How can a small protein grip a surface that mixes a strand's exposed backbone with greasy and charged side chains? Polar groups that give up water need new partners, while nonpolar ones need a close-fitting cover. An 88-residue minibinder faces this problem on its target, a DUF4262 domain-containing protein from Actinomycetes. All structures and binding outcomes here come from computation, not measurement.

Target sequence: MTTDPQTLAWLDQEDSRLAQTIRAYRVAVQYVMRGEESDEPPFGYTVGLFGVGHPELVVVGVGHETACRMLNTVADLVLDGRDLLPGEVIGQEDGERMLTVEVLPNPAEVLFSANRFYQRPDEFSVPAYQLTWAHAGGVFPWDRGYPCPPECQPRPGTWRA

Starting binder: MFEKIKKFFKKVKEEFKDDKEVLKALDKVEKKLKEKVKEKGLEDSKLDLRQVTNLNNPDKPLRFQVFVEEDGKLKLILDMGDGIEVIN

The two are predicted to dock like this:
């Protein structure tokens, strides 16, 4: 199956808009919602951190306002010089969820707009971290007493776009 | 038939029910998607339909991406812009 010329022209325009967004805000944030019959939750991701030598960031299983806050907050840390490490826990302001940095092992199956923007083939996808959020009380998916089924926040490598 | 496509756009159109220009654009997007699916001989049930939002400007009409799976990989078959201008 091949992409037709009209779709290719549209994609070139979208890449240009994305570049303008990154120039204006240092990072772009995209949020993806699936059809109502999908059992996969929505997700958000950054485009722009690869350009400064850092993996892109991903959150899954949260609404667009929460994704926007999580991604922009952590992206600002990175853009201000912080180099995130897998396993690192990021504390947020009071009342906000704690985040753990995890390697996303299948970024080619998730970050389509980032890989198109940076012209990365699947074999050399931009790298990405999933920011795994905790429930109230700091309960992460691997903790005893985690209140949600796996569909609430799928684990890195078990889901794709 | 196009049941998956119809359900997807019904949900999106409810979000914009008071905006006639966006509804017209969504009708054009849905029609073009059905035409491309028929032209390419694709099965409606195998489409991966997505609504994509640029959170830097969330008030703009949304971007839509449609993929199919080939040999275990997702392949983009349609990417549609603001929903008002791009599809003819």
């Amino acid at each position: 199956m091949t992409t037709d010329p009209q779709t290719l022209a549209w994609l070139d325009q979208e890449d240009s808009r994305l570049a303008q967004t990154i120039r204006a805000y240092r990072v772009a944030v995209q949020y993806v919602m699936r059809g109502e019959e999908s059992d996969e939750p929505p997700f958000g991701y950054t485009v722009g951190l690869f350009g400064v030598g850092h993996p892109e960031l991903v959150v899954v299983g949260v609404g667009h306002e929460t994704a926007c806050r999580m991604l922009n907050t952590v992206a600002d840390l990175v853009l201000d010089g912080r180099d995130l490490l897998p396993g690192e826990v990021i504390g947020q302001e009071d009342g906000e969820r704690m985040l753990t940095v995890e390697v996303l092992p299948n970024p080619a199956e998730v970050l389509f707009s980032a890989n198109r923007f940076y012209q990365r083939p699947d074999e050399f996808s931009v790298p990405a971290y999933q920011l795994t959020w905790a429930h109230a009380g700091g309960v992460f998916p691997w903790d005893r007493g985690y209140p949600c089924p796996p569909e609430c926040q799928p684990r890195p490598g078990t889901w794709r776009a | 038939m196009f049941e998956k496509i119809k359900k997807f756009f019904k949900k999106v159109k409810e979000e914009f029910k008071d905006d006639k220009e966006v509804l017209k654009a969504l009708d054009k997007v849905e029609k073009k998607l059905k035409e491309k699916v028929k032209e390419k001989g694709l099965e409606d049930s195998k489409l991966d339909l997505r609504q994509v939002t640029n959170l830097n400007n969330p008030d703009k009409p949304l971007r839509f991406q449609v993929f199919v799976e080939e040999d275990g990989k997702l392949k983009l078959i349609l990417d549609m812009g603001d929903g008002i201008e791009v599809i003819n």

Each candidate is built from and compared with the reference, the best design so far. Residues belong to the binder unless marked as the target's.

Problem: What does N54D, in the first strand, do to the starting design?

Solution: It gives a predicted gain and becomes the reference. Both side chains only graze target T21 and V29, so the benefit may lie elsewhere: I77 and L78 now engage target D4, and the D79 backbone switches its hydrogen bond from target W10 to T7.

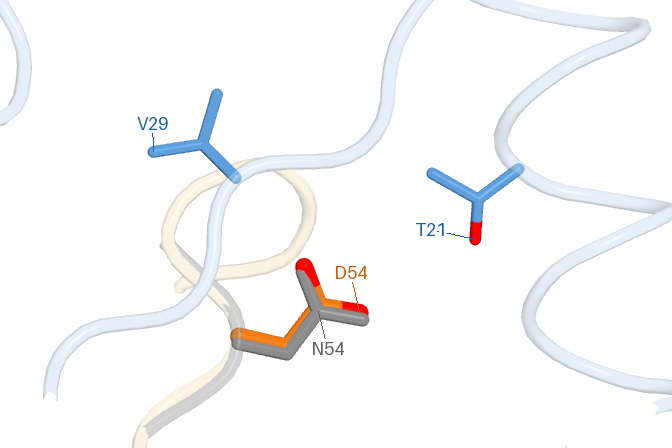
N54D beside target T21 and V29, with the old side chain gray, the new one orange and target residues blue. These views use one predicted model apiece and draw its polar contacts as dashes; the discussion ignores those that don't recur across predictions.

Problem: How do K7N in the first helix, T53Y in the first strand and K75F in the third fare together?

Solution: This candidate is predicted to bind more weakly. Y53 lies against target Y31, M33 and H64, but position 75 releases target M1 and T2, position 7 loses a faint contact, and the binder shifts. No single mutation can be blamed.

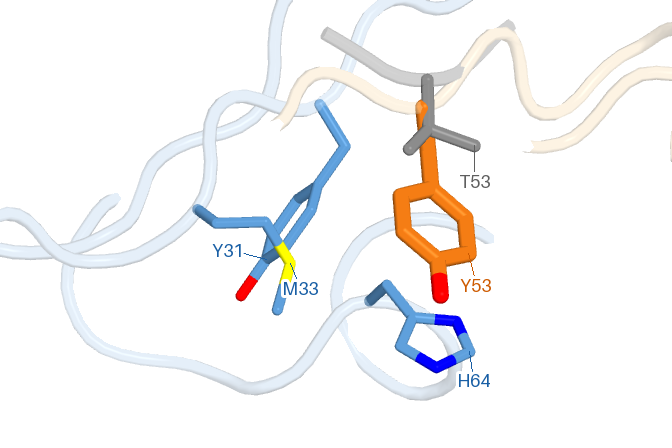
T53Y with target Y31, M33 and H64.

Problem: Does lengthening a loop amide with N57Q matter?

Solution: Predicted binding is about the same, so the reference stays. Glutamine turns a glancing contact with target T21 into a hydrogen bond, but neighboring N56 rearranges its own contacts, perhaps cancelling the benefit.

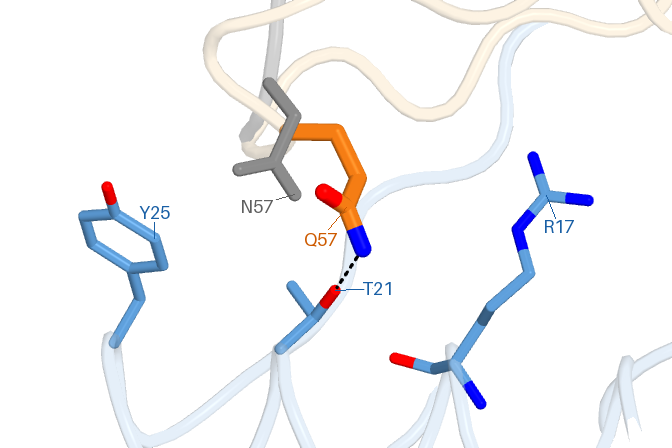
N57Q with target R17, T21 and Y25.

Problem: What follows from reversing a loop charge with D79K?

Solution: A large predicted loss follows. Aspartate hydrogen-bonds to target W10 and rests against target L11, whereas the lysine candidate cannot be placed reliably. Lysine's inability to accept a hydrogen bond from tryptophan is one possible cause.

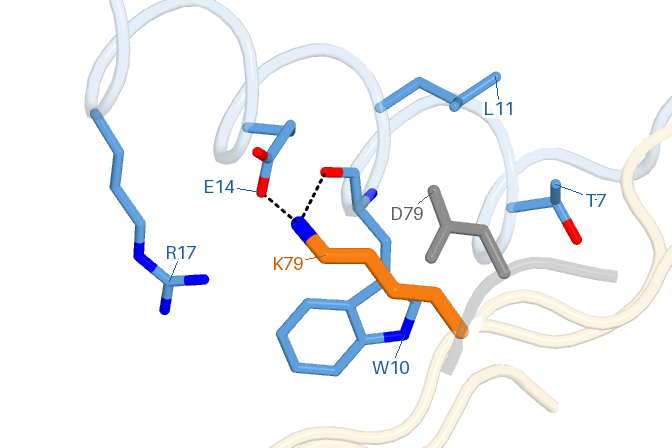
D79K with target T7, W10, L11, E14 and R17.

Problem: F8Y adds a hydroxyl in the first helix. What happens?

Solution: Predicted binding weakens. Either ring covers target G35, while E70 and K75 lose hydrogen bonds to target M1. The local contacts do not explain the result.

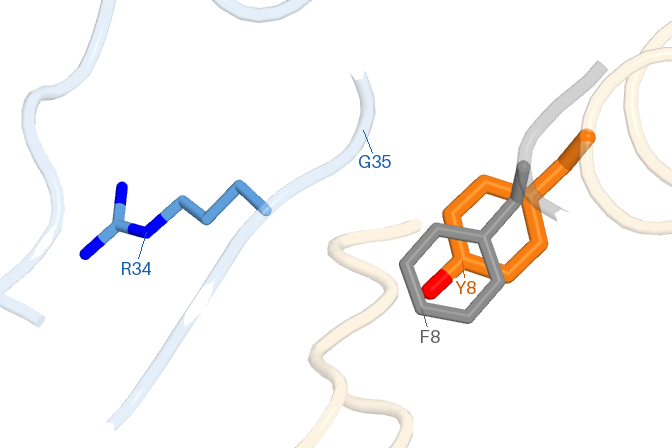
F8Y with target R34 and G35.

Problem: What does L78V do in the third strand?

Solution: It brings a predicted loss. Leucine leans on target D4, but valine only skims target T7, and E70, K75 and I77 lose packing against target M1. The shorter side chain may support this region less well.

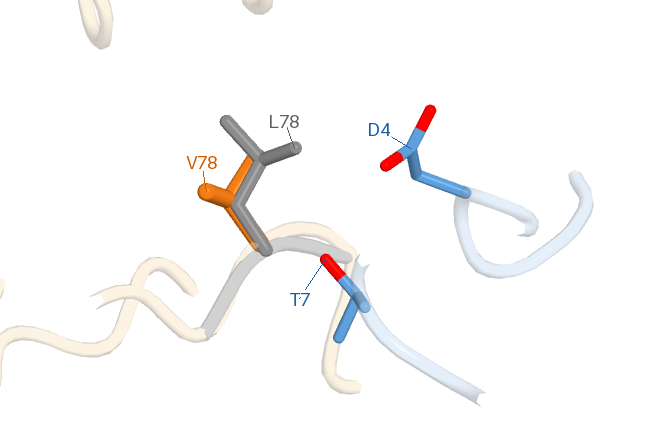
L78V with target D4 and T7.

Problem: How does a swap of isomers, L42I, play out in a loop?

Solution: The candidate is predicted to bind more weakly. Leucine reaches target M1, while isoleucine finds no lasting partner, and V68, E70 and I77 also lose contacts with that methionine. With size unchanged, branching probably matters.

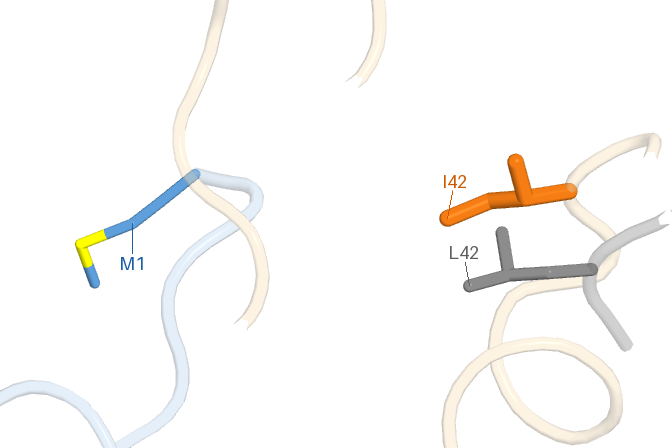
L42I with target M1.

Problem: What if Q51F puts an aromatic ring on the first strand?

Solution: The candidate is predicted to bind more tightly and becomes the reference. The backbone hydrogen bond to target M33 persists, and the ring now settles against that residue, as do V12 and E15. This suggests a snug pocket around the nonpolar methionine.

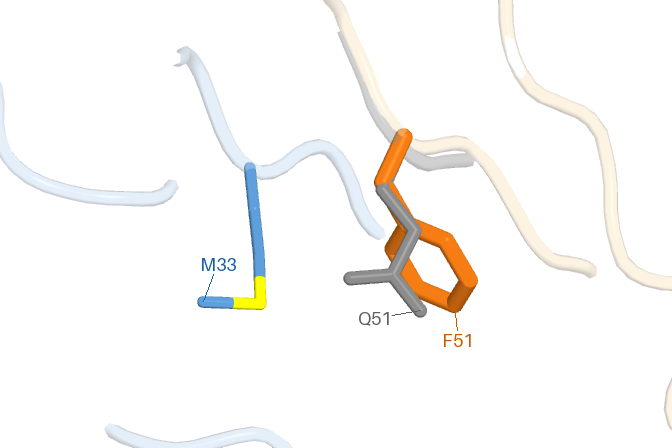
Q51F with target M33.

Problem: Farther along that strand, what does T53L change?

Solution: The prediction is essentially unchanged, and threonine stays. Leucine preserves the backbone pairing with target Y31 but adds no contact of its own. F16 gains contact with target Y31, while D54 loses a hydrogen bond to target V29.

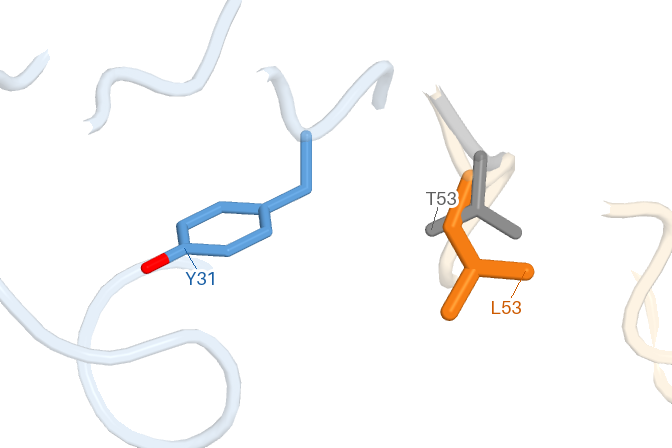
T53L with target Y31.

Problem: How does the first helix respond to V12Q?

Solution: The predicted loss is large. Valine sits against target M33, glutamine hardly meets it, and K11 and E15 lose hold of it too. A longer, polar side chain seems to disrupt the pocket.

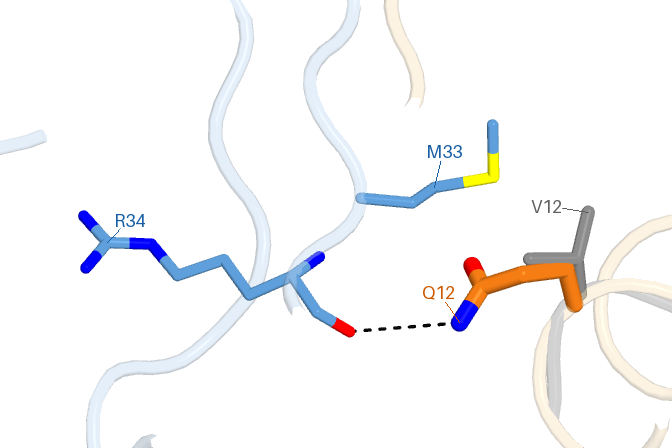
V12Q with target M33 and R34.

Problem: What about K4Y, near the start of that helix?

Solution: There is no clear predicted change, so the reference stands. Both lysine and tyrosine merely brush target E36, which suggests a peripheral position.

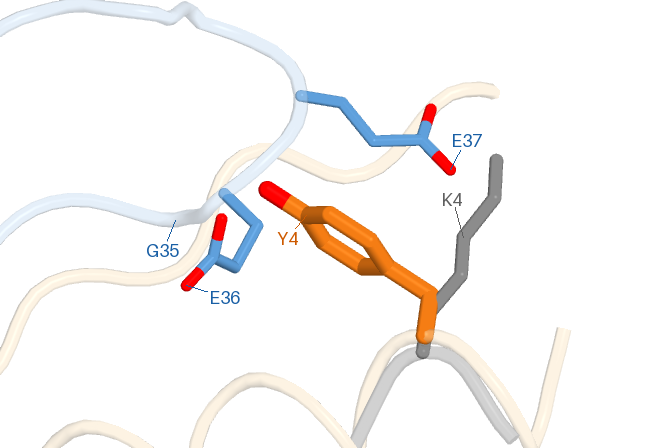
K4Y with target G35, E36 and E37.

Problem: K11Q removes a charge from the same helix. Does it matter?

Solution: Predicted binding holds level, and lysine is retained. Glutamine reproduces both the contact with target M33 and the hydrogen bond to the target R34 backbone, so the charge appears dispensable.

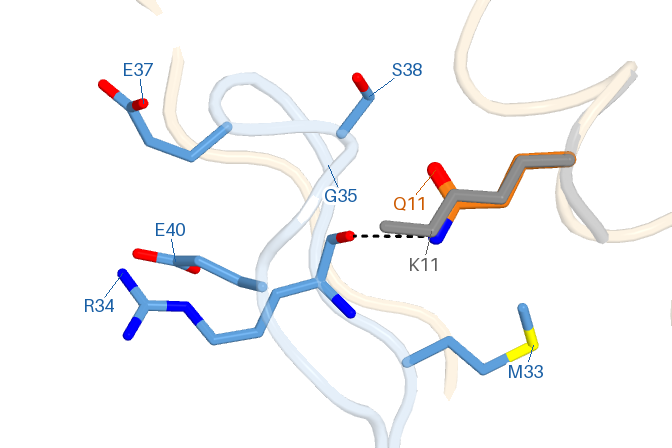
K11Q with target M33, R34, G35 and nearby residues.

Problem: What comes of R63Y, in the loop before the second strand?

Solution: A predicted gain makes this the new reference. Tyrosine gives up arginine's salt bridge to target E14, stays against target W10 and E14, and hydrogen-bonds to target R17. A neutral ring may suit this patch of mixed charge, though new contacts by L42, D54 and E70 could contribute.

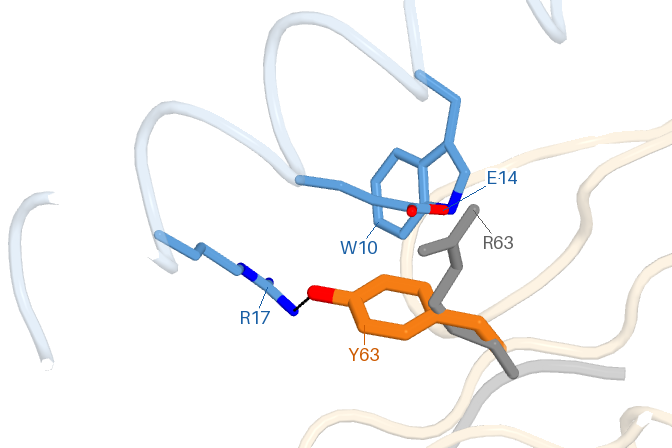
R63Y with target W10, E14 and R17.

Problem: What happens when F51I exchanges one nonpolar side chain for another in the first strand?

Solution: The candidate is predicted to bind far more weakly. Isoleucine keeps the backbone bond to target M33 but loses the ring's packing against it. Being greasy is apparently not enough without suitable reach and shape.

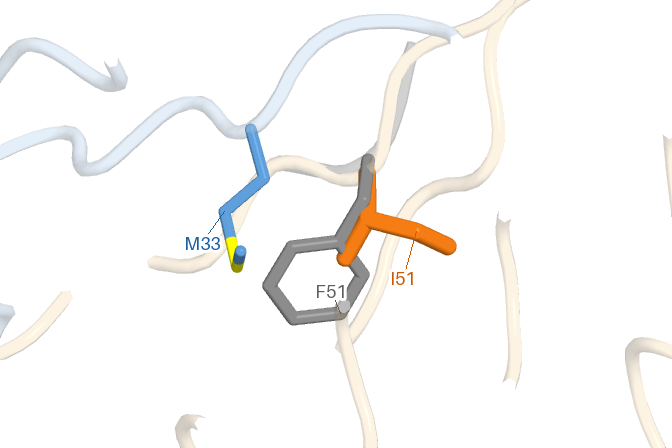
F51I with target M33.

Problem: What is the joint effect of E43D in a loop, T53V in the first strand and Q65Y in the second?

Solution: The result is a predicted gain, and all three enter the reference. Valine adds side-chain contact with target Y31. Y65 lies against target W10 and E14, where glutamine only grazes the latter, and F67 and I77 also close on that tryptophan. Position 43 has no stable contact either way. The added packing plausibly helps, but no mutation is tested alone.

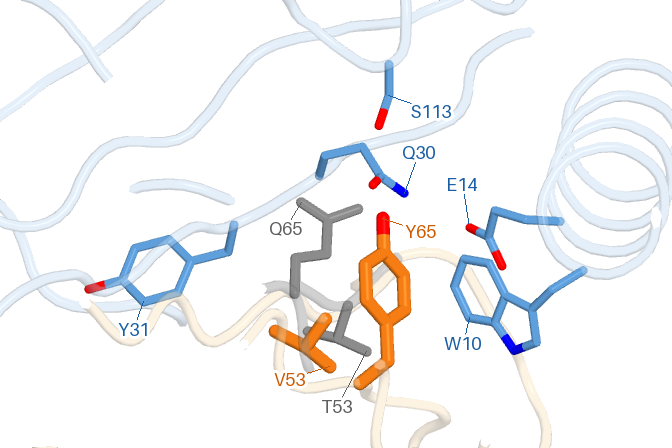
T53V and Q65Y with target W10, E14, Q30, Y31 and S113.

Problem: How do L49Y and F51G in the first strand combine with F67Y in the second?

Solution: They produce a large predicted loss. Backbone bonds to target G35 and M33 survive, but glycine has no side chain to cover the methionine, and Y67 only skims target W10, which F67 contacts closely. Losing the F51 ring echoes F51I, although the effects cannot be separated.

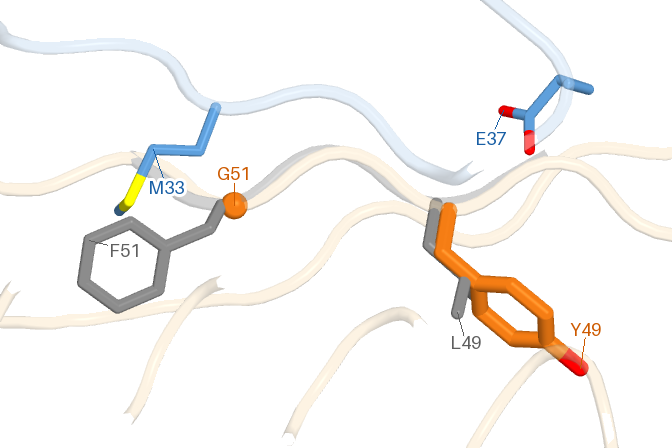
F51G and L49Y with target M33 and E37.

Problem: What results from the loop mutations L55Y and I87S, together with Y65H in the second strand?

Solution: Predicted binding is far weaker. Y55 keeps leucine's partners, target V29, Y31, H64 and C68. H65 hydrogen-bonds to target E14 but leaves target W10, as do F67 and I77, while S87 lets go of target D4 and the binder shifts. Uncovering the tryptophan may be costly, but any of the three could be responsible.

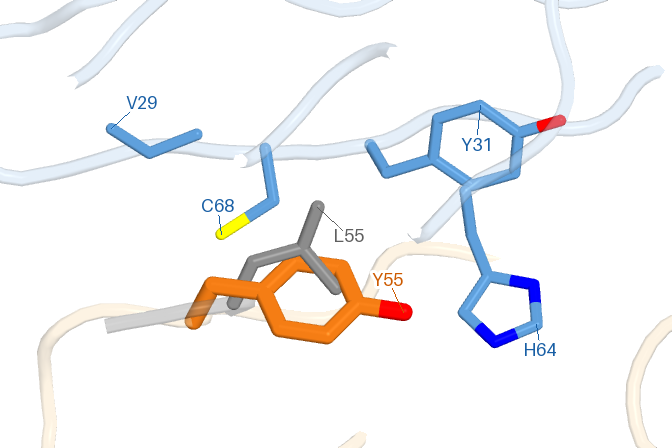
L55Y with target V29, Y31, H64 and C68.

The best design carries E43D, Q51F, T53V, N54D, R63Y and Q65Y. It is predicted to bind far more tightly than the starting binder, with a confidently modelled interface.

Final binder: MFEKIKKFFKKVKEEFKDDKEVLKALDKVEKKLKEKVKEKGLDDSKLDLRFVVDLNNPDKPLYFYVFVEEDGKLKLILDMGDGIEVIN

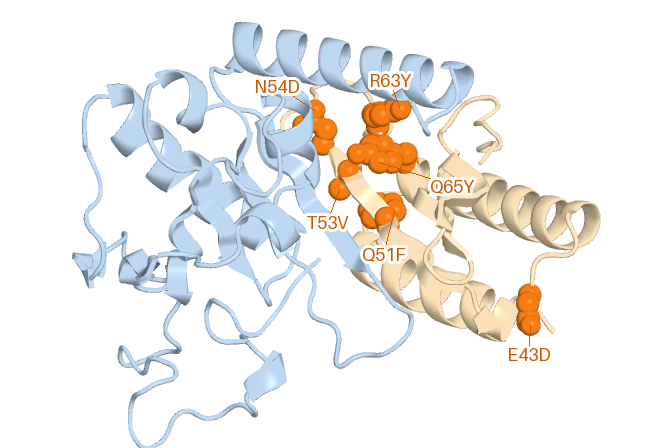
The whole final complex, with the target pale blue, the binder pale orange and side chains that differ from the start as orange spheres.

For this target, the predictions favor a binder whose backbone at positions 49, 51, 53 and 55 pairs with target G35, M33, Y31 and V29. Such bonds persist even in much poorer candidates, so side chains matter too. Aromatic F51 and small, nonpolar V12 are favored around target M33, while V53 and L55 supply nonpolar contact with target Y31.

Along the target helix, the favored arrangement puts Y63 by target R17 and surrounds target W10 with Y65, F67, I77 and I84, plus a hydrogen-bond acceptor at D79. Aspartate is preferred over asparagine at 54, and positions 4, 11 and 57 tolerate the replacements tried. The predictions argue against removing the ring at 51, placing a long polar residue at 12 or a positive one at 79, and even the conservative-looking swaps F8Y, L42I and L78V.